# Tuning a nanobody against a Kocuria NlpC/P60 protein

The target, an NlpC/P60 family protein from Kocuria (possibly a single domain): MAGSAQSYKGSPYVWGGTTPGGWDCSGFTQYVYAQNGIDLPRTAAAQGAAGTPTSNPQPGDLVIQNGGGHVGIYLGNGQMISALNPGQGTQVHPVSAMSVDYYATFA

The starting nanobody: QVQLQESGGGLVQAGSSLRLACAATGSISDLFAMGWYRQAPGKQRGMVAIIFLSGRTHYADSVKGRFTISRDNAKNTVYLQMNSLKPEDTATYYCHAIEEDYSGGYPRSYIYWGQGTQVTVSS

Computed backbone of the complex, before any changes:
């Protein structure tokens, strides 16, 4: 999960999108997780609610941020990948770049 | 609005089986996913099993191979067959459903919970 997610670094952000040609934060996580057999719900908040909260996240777990408004994939060592915004696209960045609400696992 | 009603909980000995059922009523056509979550005393509510509209299923590692989720779309009912029960499976089990609404400009997800049914597994 974490390794395949990183292959999409640089993919453009499109609000409402769900494919590598353009996706928002929850569309990105939907796509990566679907390749691994897990059909995430469409919104960031619902994706977090579908998993199990964890204080010990592993690479591939979801990172829920900004009061449920943002979601990405944990990479380990305080790093994550997410589709940020139209200007930045899909980037690897620290979890500290935004307020972390919690981590969610599907393990 | 979707309403969820669980049934089938109880007290059993380790190694036994139970089957939980959850009936969905209300505005329930094409629910995106239904699932089972559980909460033991002093622990957070955690995912046990999810069945998606596509028919795909996903299980927590702790129950894989022992529990089976299935869905009867005609009855809008999801089942959890729990085999080889262990004391560690003791929890309140909650039915869960996700409805997705694409009728607006941006998709919206609605999350529904049942009231819970107790499963107690004695050694």
């Amino acid at each position: 999960m974490a390794g395949s997610a990183q292959s999409y670094k640089g993919s453009p952000y499109v609000w409402g999108g769900t494919t590598p040609g353009g996706w928002d934060c929850s569309g990105f996580t939907q796509y990566v997780y679907a390749q691994n057999g897990i059909d995430l719900p469409r919104t960031a908040a619902a994706q977090g609610a579908a998993g199990t909260p964890t204080s010990n996240p592993q690479p591939g777990d979801l990172v829920i941020q900004n009061g449920g408004g943002h979601v990405g994939i944990y990479l380990g060592n305080g790093q994550m990948i997410s589709a940020l915004n139209p200007g930045q696209g899909t980037q690897v960045h620290p979890v500290s770049a935004m307020s972390v609400d919690y981590y969610a696992t599907f393990a | 609005q979707v309403q969820l009603q669980e049934s089938g909980g109880g007290l059993v000995q380790a190694g036994s089986s139970l089957r939980l059922a959850c009936a969905a009523t209300g505005s329930i056509s094409d629910l995106f996913a239904m699932g089972w979550y559980r909460q033991a005393p002093g622990k957070q509510r955690g995912m046990v099993a999810i069945i998606f509209l596509s028919g795909r299923t996903h299980y927590a590692d702790s129950v894989k191979g022992r529990f089976t989720i299935s869905r009867d779309n005609a009855k809008n009912t999801v089942y959890l067959q729990m085999n080889s029960l262990k004391p560690e499976d003791t929890a309140t089990y909650y039915c869960h459903a996700i409805e997705e609404d694409y009728s607006g400009g941006y998709p919206r997800s609605y999350i529904y919970w049942g009231q819970g049914t107790q499963v107690t597994v004695s050694s």

The site centres on a target loop running from G37 to T43, where acidic D39 and basic R42 flank nonpolar L40 and P41. The binder's three variable loops, CDR1 to CDR3, line this stretch, while its framework meets target A50, T52, P53, F106 and A107. Numbering is sequential along each chain and follows no antibody scheme.

All structures and binding changes here are computed, not measured. Each trial modifies the parent, meaning the best design so far.

## 1. Y102→W + Y106→V

Problem: Does Y102→W + Y106→V, in CDR3, favour binding or disfavour it?

Solution: Disfavours it, by prediction. Binder Y106 rests against target W15, while Y102 only grazes target R42. Valine may be too short to reach W15, but the variant cannot be placed reliably, and either replacement could be responsible.

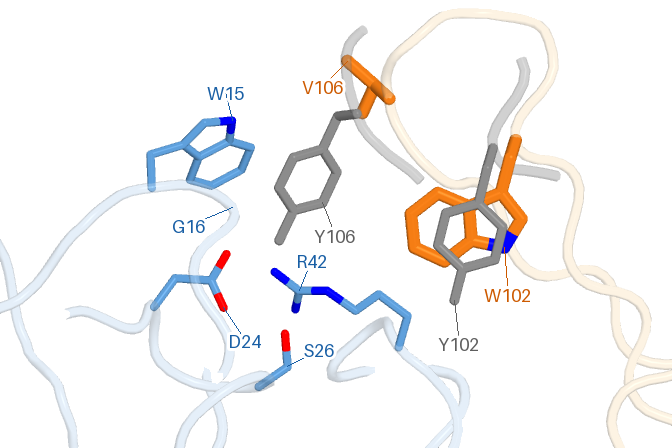
Y106→V and Y102→W near target W15, D24 and R42, with old side chains gray, new ones orange and target residues blue. In every panel, a dashed line is a polar contact in that particular model; the text counts only contacts that most of the models share.

## 2. Y59→V + S109→T

Problem: Is binding worse or better with Y59→V + S109→T?

Solution: Predicted binding is far worse, with no dependable pose. Y59 in CDR2 only brushes target F106, as S109 in CDR3 does target P41 to T43 and A46. Such faint contacts do not explain the loss.

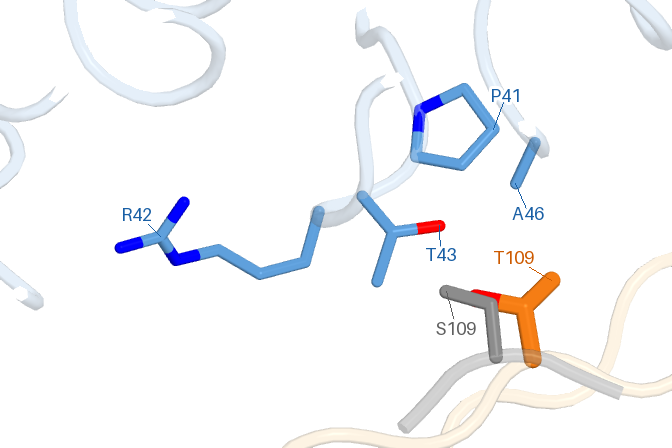
S109→T beside target P41, R42, T43 and A46.

## 3. R56→Y + P107→T

Problem: Would one expect R56→Y + P107→T to bind less well than the parent?

Solution: Yes, much weaker binding is expected. R56 in CDR2 forms a salt bridge with target D39 and hydrogen bonds to the backbone of A34 and G37. P107 in CDR3 leans on target R42. Losing arginine's charge or proline's rigidity could explain why no clear pose emerges.

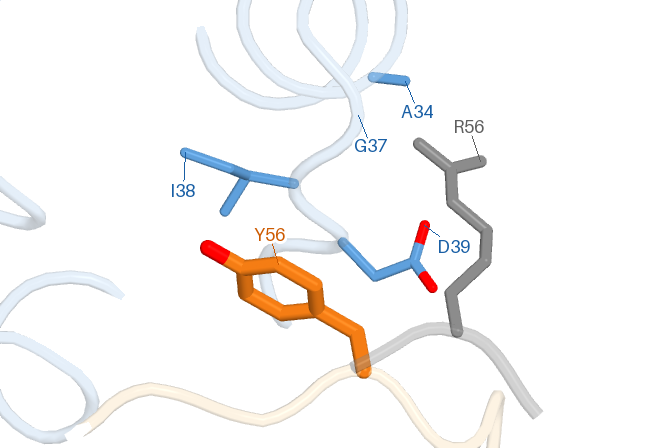
R56→Y beside target A34, G37, I38 and D39.

## 4. F32→H + Y59→A

Problem: Imagine the parent with only F32→H + Y59→A changed. How would its affinity compare?

Solution: Predicted affinity is far higher, and this becomes the parent. F32 in CDR1 lies against target D39, L40 and P41. Histidine keeps a ring against D39 and P41 and adds hydrogen bonds to the backbone of D39 and L40, which phenylalanine's side chain cannot make. In CDR2, A59 gives up a marginal contact with target F106. The new bonds are a plausible cause, though the replacements are not tested separately.

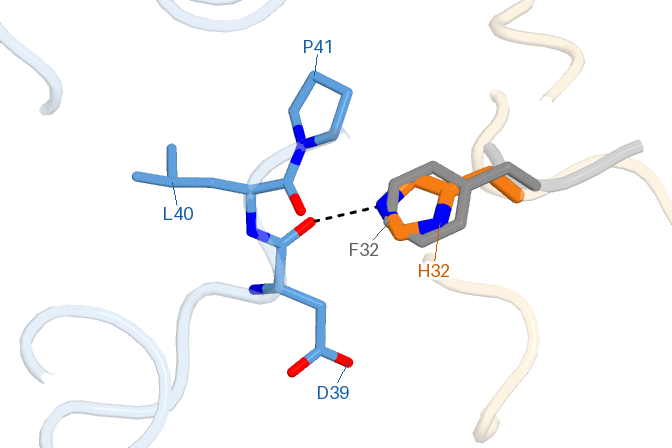
F32→H beside target D39, L40 and P41.

## 5. S54→R + R56→E

Problem: What is the effect of S54→R + R56→E on binding?

Solution: Strongly negative, in the prediction. Both CDR2 residues engage target D39 in the parent, S54 by a hydrogen bond and R56 by its salt bridge. Glutamate probably repels D39, and arginine at 54 does not appear to compensate. The variant's placement is uncertain.

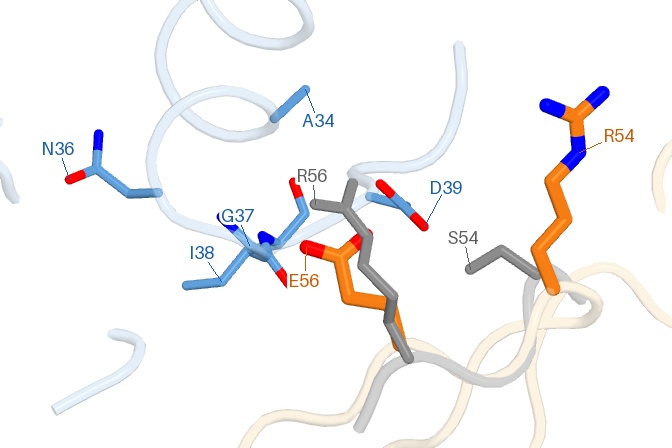
R56→E and S54→R near target A34, G37 and D39, with the variant laid onto the parent's pose.

## 6. H32→F + R56→F

Problem: Does H32→F + R56→F help binding or hinder it?

Solution: It is predicted to hinder it. The binder docks differently, with F32 against target A45, A46 and A49, and F56 against target P53. Neither side chain can reproduce the parent's polar bonds around target D39, which may be why the binder shifts.

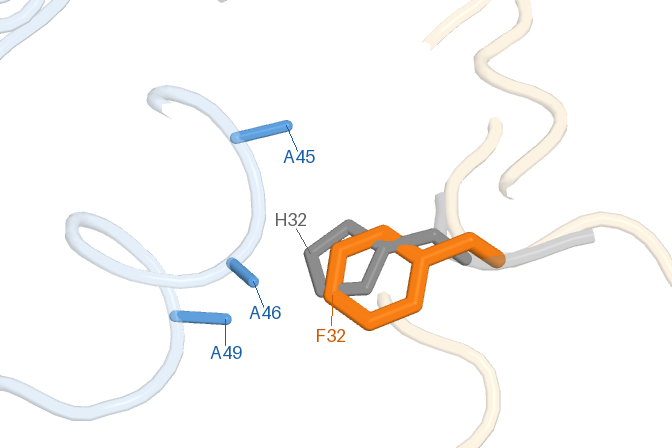
H32→F near target A45, A46 and A49, with the parent laid onto the new pose.

## 7. H32→V + E100→Q

Problem: Is binding better or worse with H32→V + E100→Q?

Solution: Far worse, as modelled, and the pose is unresolved. Valine has neither histidine's ring nor its hydrogen bonding. E100 in CDR3 touches target P41 and bonds to the backbone of R42. Glutamine could keep that bond but lacks a negative charge near the arginine. Either loss may matter.

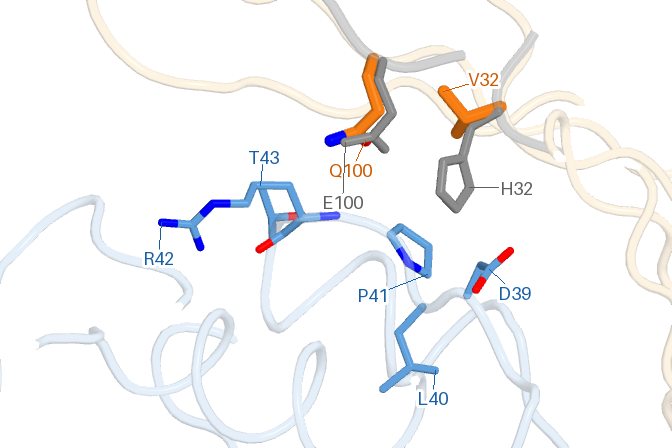
E100→Q and H32→V along target D39 to T43.

## 8. R56→S + P107→M

Problem: Should R56→S + P107→M bind less well than the parent?

Solution: Yes, far weaker binding is anticipated. Short, neutral serine cannot form the salt bridge to target D39, and methionine replaces the rigid ring beside target R42 with a flexible chain. Without a trustworthy pose, both remain possible causes.

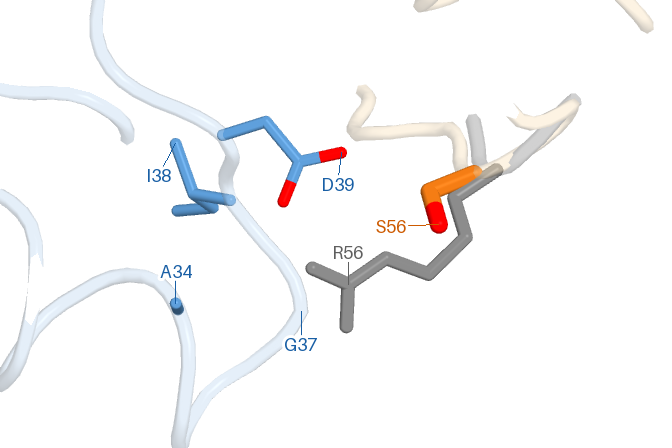
R56→S near target A34, G37, I38 and D39, with the variant laid onto the parent's pose.

## 9. T57→S + R108→K

Problem: Suppose only T57→S + R108→K changes. How would affinity compare?

Solution: Computed affinity is roughly unchanged, so the parent stays. Position 57 in CDR2 skims target G37 with either residue, and K108 in CDR3 loses arginine's faint contact with target T43. Both replacements are conservative and peripheral, which probably explains the tolerance.

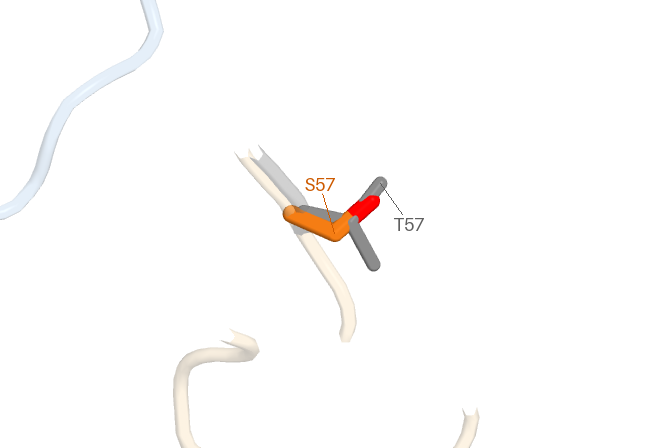
T57→S, with no target residue close enough to draw.

## 10. S54→K + I111→E

Problem: What effect does S54→K + I111→E have on binding?

Solution: The modelled effect is strongly negative, with no settled pose. I111 in CDR3 sits against A46 on a target helix, a nonpolar contact that probably suits glutamate poorly. Lysine at 54 complements target D39 in charge, but may be too long to replace serine's hydrogen bond.

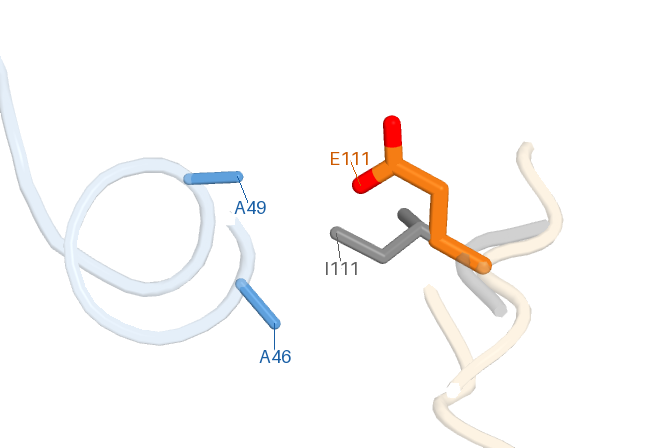
I111→E near target A46 and A49, with the variant laid onto the parent's pose.

## 11. S54→V + I111→Y

Problem: Does S54→V + I111→Y favour binding or disfavour it?

Solution: It heavily disfavours predicted binding. The pose changes: V54 has no lasting contact where serine bonded to target D39, and Y111 lies against target G68 and G69 instead of A46, bonding to the G68 backbone. These new contacts apparently fail to make up for the old arrangement.

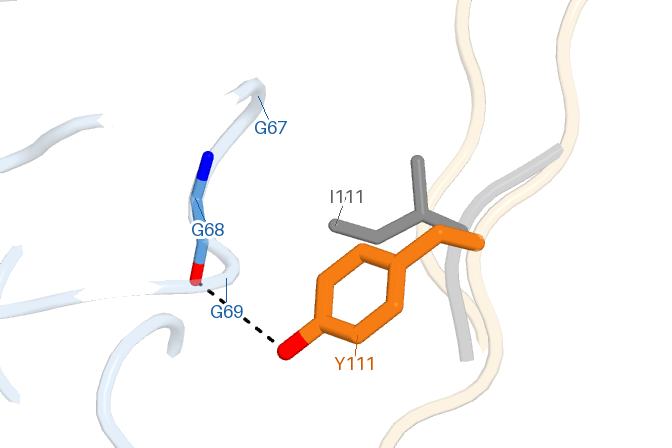
I111→Y near target G67, G68 and G69, with the parent laid onto the new pose.

## 12. H32→L + I50→V

Problem: Is binding worse or better with H32→L + I50→V?

Solution: Much worse, by computation, and the binder has no reliable placement. Leucine retains bulk but cannot make histidine's bonds to the target backbone at D39 and L40. I50 in CDR2 hardly reaches target A50 and F106, so position 32 is the likelier, though unproven, cause.

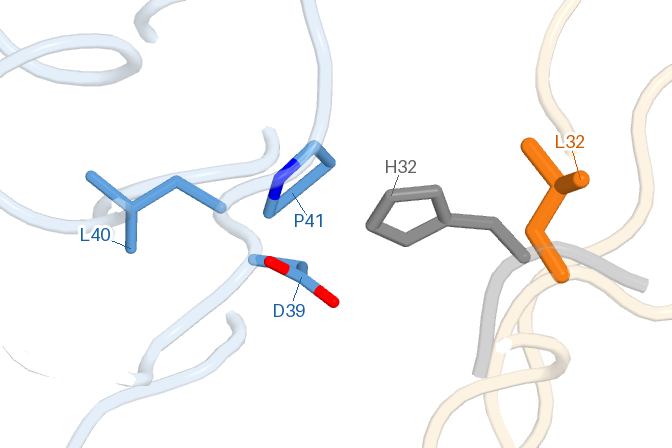
H32→L near target D39, L40 and P41, with the variant laid onto the parent's pose.

## 13. R56→N + S109→A

Problem: Would one anticipate weaker binding from R56→N + S109→A?

Solution: Yes, a large drop is predicted, with no clear pose. Asparagine is polar but lacks the reach and charge that arginine offers target D39. Alanine also removes the hydroxyl of S109, a residue that hydrogen bonds to target T43 in this parent. Both changes may contribute.

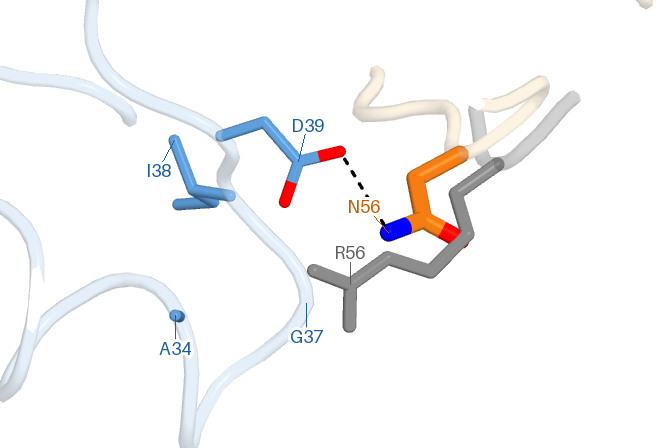
R56→N beside target A34, G37, I38 and D39.

## 14. P107→S + I111→Y

Problem: Picture the parent carrying P107→S + I111→Y. How would its affinity compare?

Solution: Expected affinity is far lower. In an altered pose, S107 only grazes target R42 and T43, whereas proline rested on R42. Y111 again leaves target A46 for G68 and G69. This recurrence with a different partner suggests that tyrosine fits poorly beside the helix.

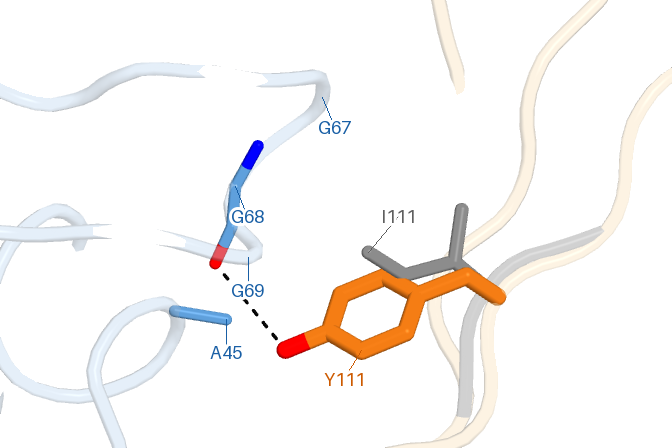
I111→Y near target A45 and G67 to G69, with the parent laid onto the new pose.

## 15. A33→S + L53→R

Problem: What is the predicted effect of A33→S + L53→R on binding?

Solution: Positive. This becomes the parent. Neither position 33 in CDR1 nor 53 in CDR2 holds a consistent target contact, before or after. Elsewhere, H32 stops packing against target D39, and R56 loses its bond to the target A34 backbone. The contacts do not explain the gain.

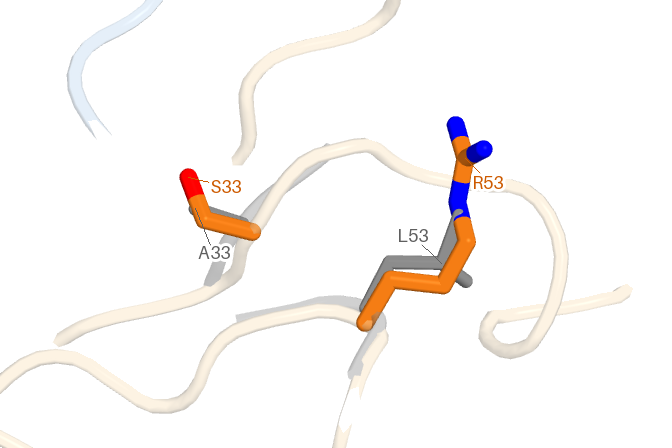
A33→S and L53→R, with no target residue close enough to draw.

## 16. S54→P + Y102→Q

Problem: Does S54→P + Y102→Q help binding or hinder it?

Solution: It greatly hinders modelled binding. In this parent, S54 and Y102 only brush target D39 and R42, respectively. The variant docks differently, and neither new residue keeps a contact. Proline might distort CDR2, but the contacts alone leave the loss unexplained.

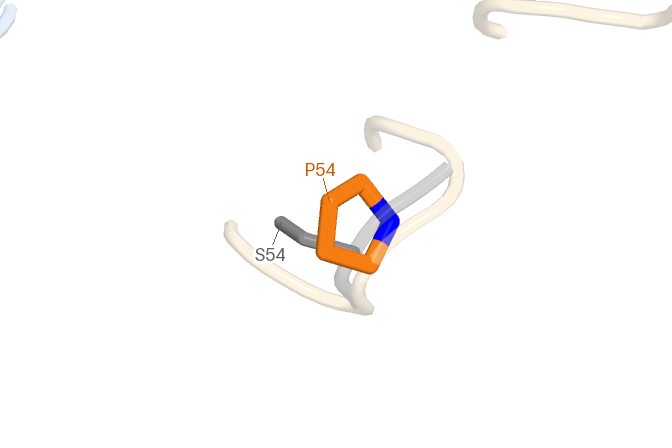
S54→P, with the parent laid onto the new pose and no target residue close enough to draw.

## What this target wants

The best design carries F32→H + Y59→A + A33→S + L53→R and is predicted to bind far better than the starting nanobody, with a confidently modelled interface.

Its sequence: QVQLQESGGGLVQAGSSLRLACAATGSISDLHSMGWYRQAPGKQRGMVAIIFRSGRTHAADSVKGRFTISRDNAKNTVYLQMNSLKPEDTATYYCHAIEEDYSGGYPRSYIYWGQGTQVTVSS

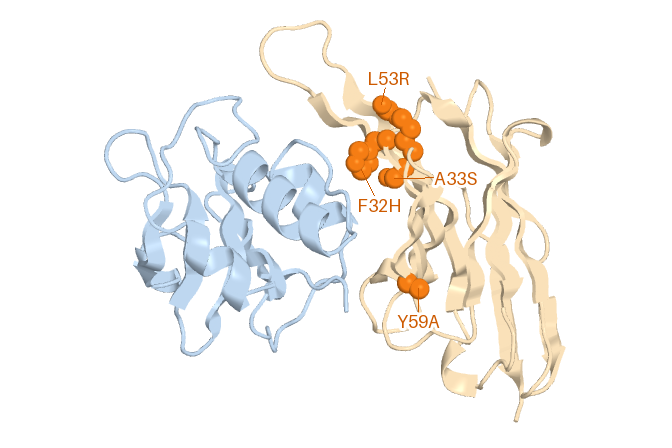
The final complex, with the target pale blue, the binder pale orange and side chains that differ from the start as orange spheres.

The predictions favour polar partners around target D39: histidine at binder position 32, bonding to the backbone while resting on P41, and arginine at 56 for the salt bridge. Nearby, binder F52 and H58 cover target I38. Because all replacements come in pairs, individual preferences remain inferences.

In CDR3, the favoured design keeps I98 and E100 on target P41, P107 on R42, and nonpolar I111 on A46. Binder Y106 sets its ring against target W15 and, in the final model, hydrogen bonds to D24, S26 and R42. Framework residues Y37, Q44, M47 and D61 extend the interface but are untested.

The predictions argue against nonpolar residues at 32, neutral or acidic ones at 56, larger residues or proline in place of S54, replacing P107, and glutamate or tyrosine at 111. They leave most room at positions with little target contact, such as 33, 53, 57 and 108, although a faint contact is no guarantee that a replacement will be tolerated.